The target is a bacterial transcriptional regulator of the HxlR family. The site is a mostly helical surface with a short loop, where hydrophobic side chains lie beside acidic ones. The binder is a nanobody, numbered sequentially along its chain rather than by an antibody convention. Every structure and effect described here is computed, not measured.

Target sequence: MIKENLKKFELIEDCPVRSVLDRVGDKWSILVITILGECGTLRFNELNAVIGTISQKMLTVTLKTLEADGLISRKIYPQVPPRVEYSLTPLGESLLPAMSLLVDWALKNMPAIQASRKEYSQRKVLV

Starting nanobody: DVQLQASGGGSVQAGGSLRLSCVASQNIDIFFALGWYRQVPGSQRERVALIVFDVILYAGSVEGRFTISRDNAKNSIYLQMNNLKPEDSAVYYCRASRNRAYWGQGTQVTVSS

A model of the two together, with the target as the first chain:
Amino acid sequence: MIKENLKKFELIEDCPVRSVLDRVGDKWSILVITILGECGTLRFNELNAVIGTISQKMLTVTLKTLEADGLISRKIYPQVPPRVEYSLTPLGESLLPAMSLLVDWALKNMPAIQASRKEYSQRKVLV
Amino acid sequence: DVQLQASGGGSVQAGGSLRLSCVASQNIDIFFALGWYRQVPGSQRERVALIVFDVILYAGSVEGRFTISRDNAKNSIYLQMNNLKPEDSAVYYCRASRNRAYWGQGTQVTVSS
Repeated sequence: MIKENLKKFELIEDCPVRSVLDRVGDKWSILVITILGECGTLRFNELNAVIGTISQKMLTVTLKTLEADGLISRKIYPQVPPRVEYSLTPLGESLLPAMSLLVDWALKNMPAIQASRKEYSQRKVLV
Repeated sequence: DVQLQASGGGSVQAGGSLRLSCVASQNIDIFFALGWYRQVPGSQRERVALIVFDVILYAGSVEGRFTISRDNAKNSIYLQMNNLKPEDSAVYYCRASRNRAYWGQGTQVTVSS
């Protein structure tokens, strides 16, 4: 009984949807994909400048993860210094419509979210 | 849908200036990227200047000479082009993007030596 319930729970945890969300659900991955979708091909320093708040180490890790998942491609031009460019793959581009639905929802509902945040903050002053 | 109307092109001598304008049919503050591209016949469109979120990117060939700006109240994007060179001659297109791109009809810039 307990073993079967745990195995059923384990199968739910291994679902493809959770696996994808663990990768593309972090804010750095979303920002990189969105920026490349809007701008096209960019260099490392351009991505770092547009995001602004990411460390170079974190951007490197994020780009490696996205490349490993096949969502971005990395192209190196052999020159001095080397020129490295990043762009979305066709798989990465296919994710943009899904991400746009979330962004549209956020923009539509931001006034309600801001009002709720303000009300919540005012209540916590008295506790 | 969003419509973009580009204007301000023309003919100038090398070293001259032009100011391009692009008026959107709706509020431009909803877009993630706003910018200007240019195309010479037989070539692909190339990025000239881009505002993405709060960050401005310029093509290396125009940096220090061109300035992109926006006026949300007028739903407009501008490109101030100074110290123009013959190689800047192209059709200039404004672009607004939020998950899909919208393009203006283009405006011709011709710089004579």

Each variant is made from the current lead, the best design so far, and judged against it. Mutated positions always belong to the binder.

The first variant combines F to W at position 53 in CDR2 with S to F at position 97 in CDR3. F53 rests against target I35, and S97 hydrogen-bonds to target E38. The predicted effect on binding is a large reduction. No reliable pose emerges. Both side chains grow and one loses its hydroxyl, but the two effects cannot be separated.

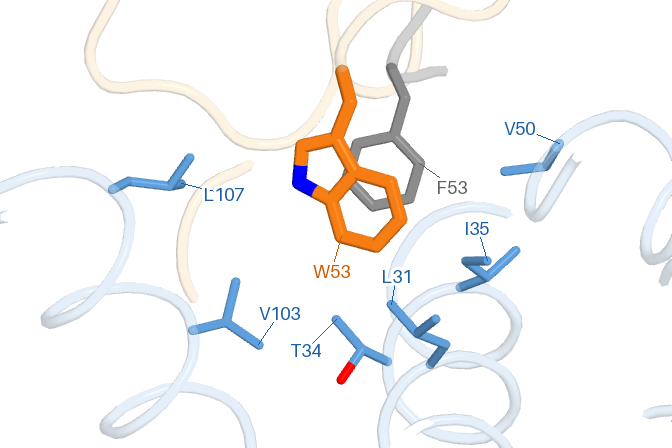
F to W at position 53 near target T34, I35 and V50, with the old side chain gray, the new one orange and target residues blue. Each close-up shows one of several predicted models, with close polar atoms joined by dashes; a bond that most other predictions lack is treated as absent in the text.

Next comes N to D at position 99 in CDR3, where the asparagine touches target S100 and its backbone hydrogen-bonds to target E38. The substitution is predicted to be roughly neutral for affinity. D99 lacks that bond and lies against target P97 and S100. The pose shifts, trading packing on target E38 and C39 for packing on L96, M99 and L107, which may even out. The lead stays.

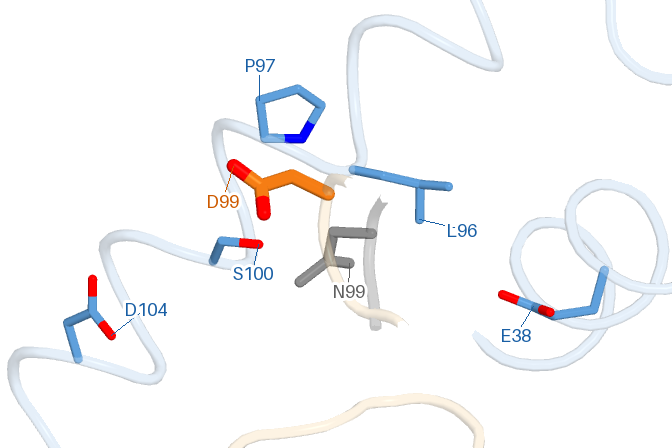
N to D at position 99, with target E38, P97 and S100.

After S to D at position 97, which replaces the hydroxyl bonded to target E38, the binder is expected to hold on far more loosely than the current lead. Its placement becomes uncertain. A carboxylate beside a glutamate probably turns a favorable interaction into repulsion.

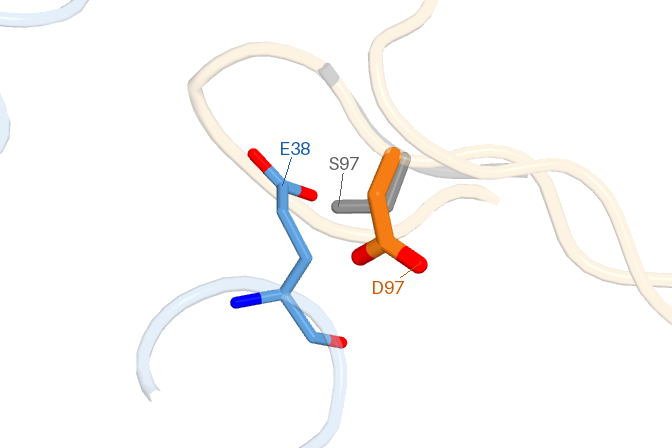
S to D at position 97, with target E38.

In CDR3, R98 forms a salt bridge with target D104. The modelled effect of R to T at position 98 is a reduction in binding. There is no dependable pose to inspect, but threonine is short and uncharged, and so unlikely to replace the bridge.

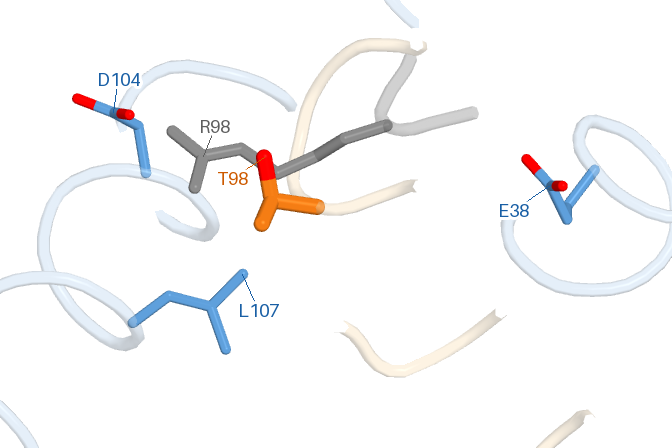
R to T at position 98, with target E38, D104 and L107.

The mutation A to K at position 33 in CDR1 alters a residue that only grazes target E38. It sharply reduces predicted affinity, and the complex has no clear arrangement. Although lysine complements glutamate in charge, this spot may lack room for a long side chain.

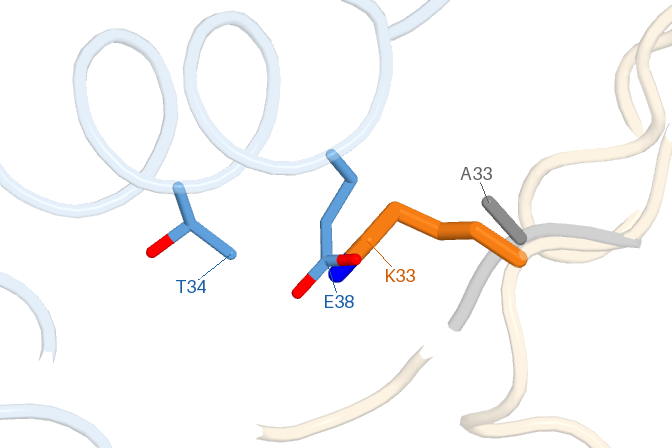
A to K at position 33, laid onto the earlier design's pose, with target T34 and E38.

Another variant pairs F to L at position 53 with L to F at position 57. The original CDR2 residues pack against target I35 and V50, respectively. The binder is predicted to hold on more loosely, with no trustworthy pose. Both replacements are hydrophobic, so shape may matter here as well as greasiness.

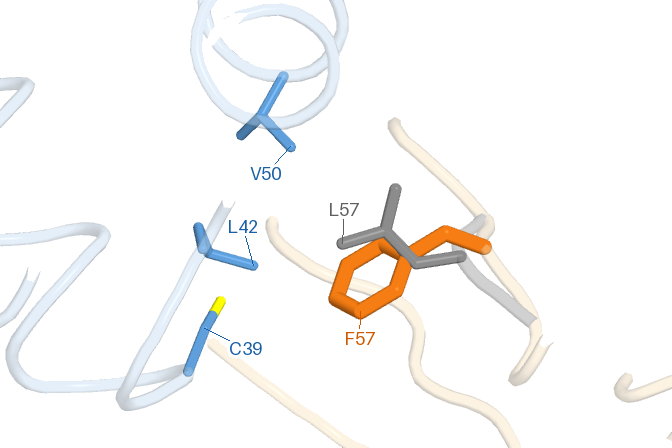
L to F at position 57, laid onto the earlier design's pose, with target C39, L42 and V50.

With R to S at position 98, the arginine that pairs with target D104 is again replaced. The computed effect on binding is a large reduction. The pose is unresolved, though serine, like threonine, is probably too short to reach the aspartate.

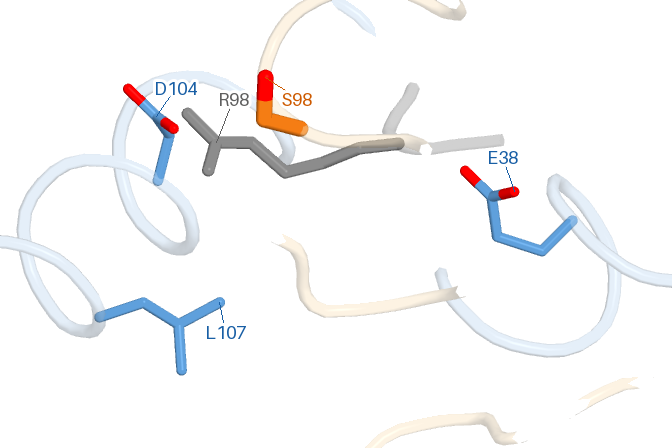
R to S at position 98, with target E38, D104 and L107.

The same salt-bridging arginine is exchanged in R to A at position 98. This substitution lowers predicted affinity. A98 merely brushes target V103 and L107. Binder Y37 and R95 gain polar contacts with target E38, and N99 moves against target D104, but N99 loses its earlier contacts and F32 leaves target V103. The rearrangement apparently does not make up for the missing bridge.

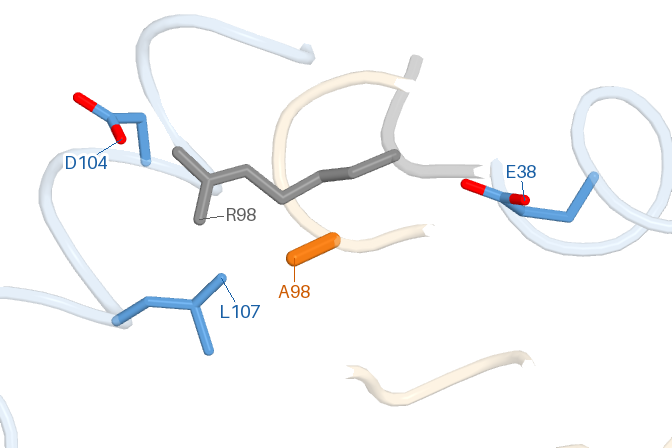
R to A at position 98, with target E38, D104 and L107.

Now A to N at position 33 accompanies R to Y at position 98, changing both the light touch on target E38 and the bridge to target D104. The modelled hold is far looser than that of the current lead. No pose is credible, and either mutation could be responsible, although crowding at position 33 would fit the lysine result.

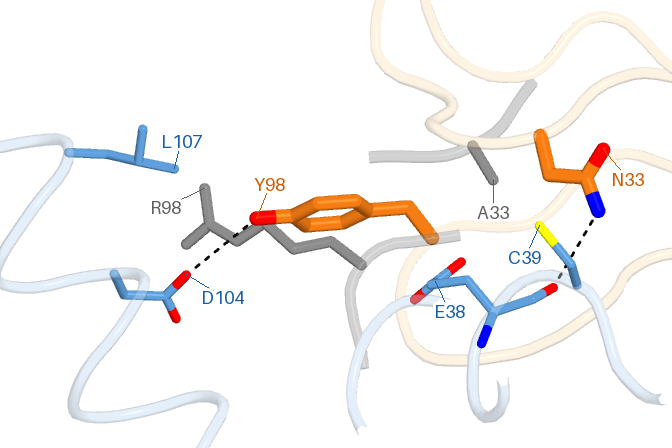
A to N at position 33 and R to Y at position 98, with target E38, C39 and D104.

In CDR1, F32 packs against target E38 and V103. The predicted effect of F to N at position 32 is an improvement in binding. N32 gives up V103 but still lies against E38 and now hydrogen-bonds to it. A small amide plausibly suits this acidic neighbor better than a phenyl ring does. This variant becomes the current lead.

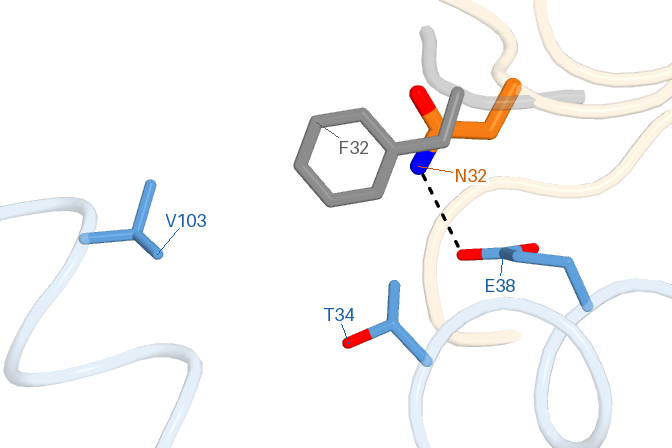
F to N at position 32, with target T34, E38 and V103.

On that background, N to T at position 32 is combined with V to I at position 52 in CDR2. N32 bonds to target E38, and V52 sits against target C39 and V50. The pair greatly reduces predicted affinity. T32 keeps the hydrogen bond, I52 adds target I35, and binder L57 loses contact with target E46. These modest changes do not explain so large a drop.

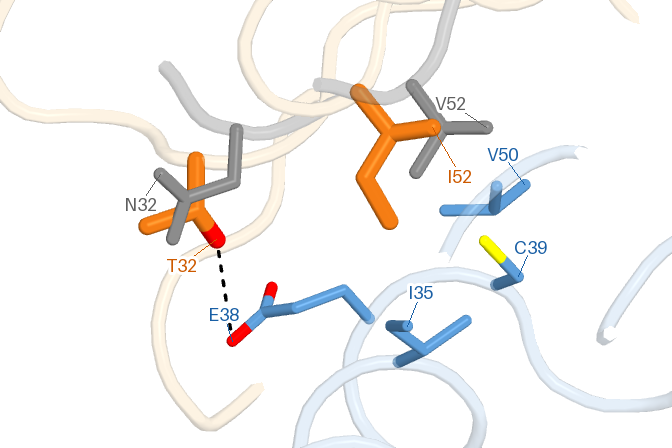
N to T at position 32 and V to I at position 52, with target I35, E38, C39 and V50.

In the current lead, N99 hydrogen-bonds to target S100 and, through its backbone, to target E38. After N to G at position 99, the binder is expected to hold on about as tightly. Glycine keeps only the backbone bond, suggesting that the asparagine side chain contributes little. The lead is unchanged.

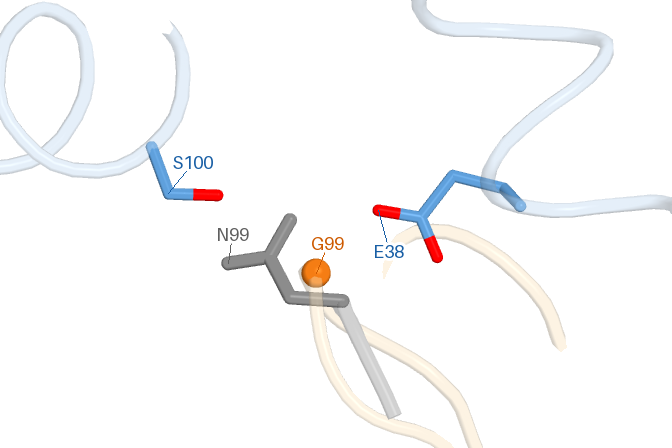
N to G at position 99, with target E38 and S100.

The following variant carries F to M at position 53 and S to Y at position 97, replacing the ring on target I35 and the hydroxyl bonded to target E38. The computed effect on binding is a large reduction. M53 only skims target I35, E38 and V50. Y97 packs against target G37 and E38 without the hydrogen bond, and binder N99 loses its backbone bond to E38. Thinner packing and lost polar contacts may both contribute.

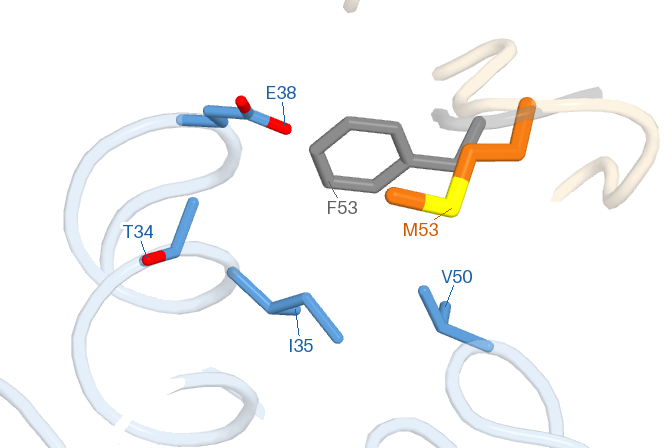
F to M at position 53, with target T34, I35, E38 and V50.

The mutation V to L at position 55 lengthens a CDR2 side chain that rests on target V50. It strongly reduces predicted affinity. Yet L55 touches both target A49 and V50, and binder S97 gains packing on target E38. The contacts offer no explanation, a reminder that touching more residues need not help.

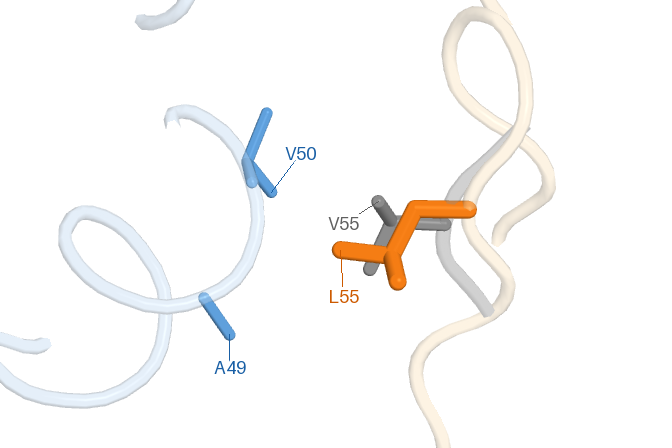
V to L at position 55, with target A49 and V50.

Next, R to Y at position 98 is paired with N to Y at position 99. In the current lead, R98 no longer bridges to target D104 and only grazes target E38, while N99 bonds to target E38 and S100. The binder is predicted to hold on more tightly. Y98 hydrogen-bonds to D104. Y99 keeps the backbone bond to E38 and spreads across target T34, L96, M99 and S100, while binder S97 gains packing on E38. Tyrosine plausibly offers polar reach at one position and a broad packing surface at the other, though neither mutation is tested alone. Both are carried into the new lead.

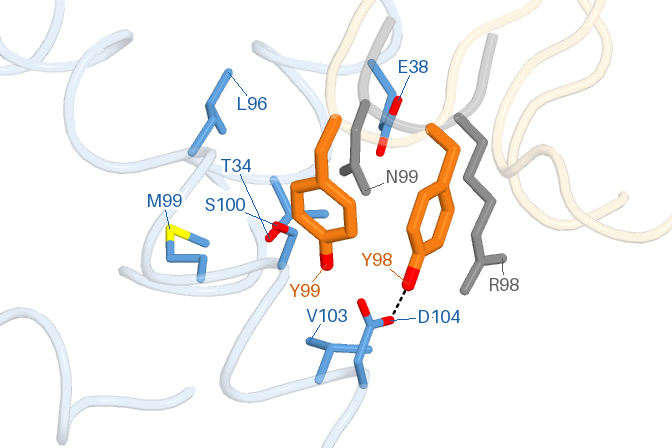
R to Y at position 98 and N to Y at position 99, with target T34, E38, L96, M99, S100 and D104.

From there, S to Y at position 97 is joined by Y to Q at position 98. S97 packs against and bonds to target E38, and Y98 bonds to target D104. The modelled effect on binding is a large reduction, with no convincing pose. The cause is not isolated, but every variant that replaces S97 fares poorly, suggesting that its small hydroxyl side chain matters.

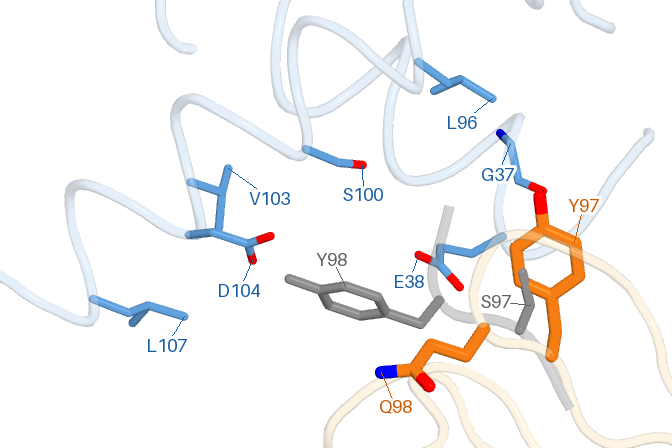
S to Y at position 97 and Y to Q at position 98, with target G37, E38 and D104.

The best design overall carries F to N at position 32, R to Y at position 98 and N to Y at position 99. It is predicted to bind far better than the starting nanobody, with moderate confidence in the modelled interface.

Final nanobody: DVQLQASGGGSVQAGGSLRLSCVASQNIDIFNALGWYRQVPGSQRERVALIVFDVILYAGSVEGRFTISRDNAKNSIYLQMNNLKPEDSAVYYCRASYYRAYWGQGTQVTVSS

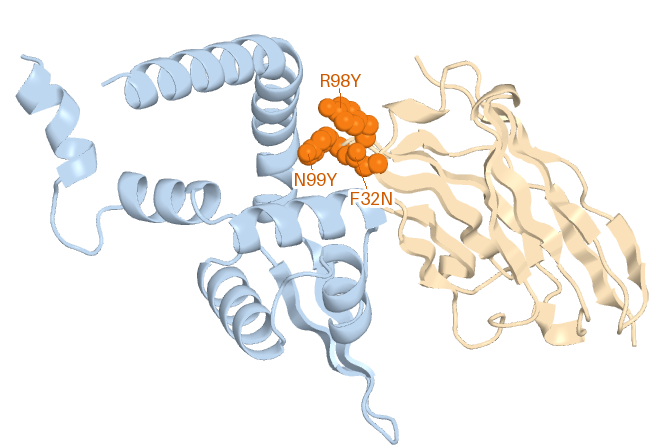
The final complex, with the target pale blue, the binder pale orange and the side chains that differ from the start as orange spheres.

The predictions favor a binder that surrounds target E38 with hydrogen bonds, from compact neutral side chains at positions 32 and 97 and from the backbone at position 99, while R95 bonds to the glutamate's backbone. They favor tyrosines together at positions 98 and 99, one reaching target D104 and the other covering the patch around target L96 and M99. In CDR2, they favor keeping L50, V52, F53, V55 and L57 against the surface formed by target I35, C39 and V50. Framework Y37 and R47 add polar contacts with target C39, T41 and E46. The changes to avoid are acid or bulk at position 97, larger residues at position 33, short side chains at position 98, and even conservative-looking hydrophobic swaps in CDR2, bearing in mind that several of these appear only in paired mutations.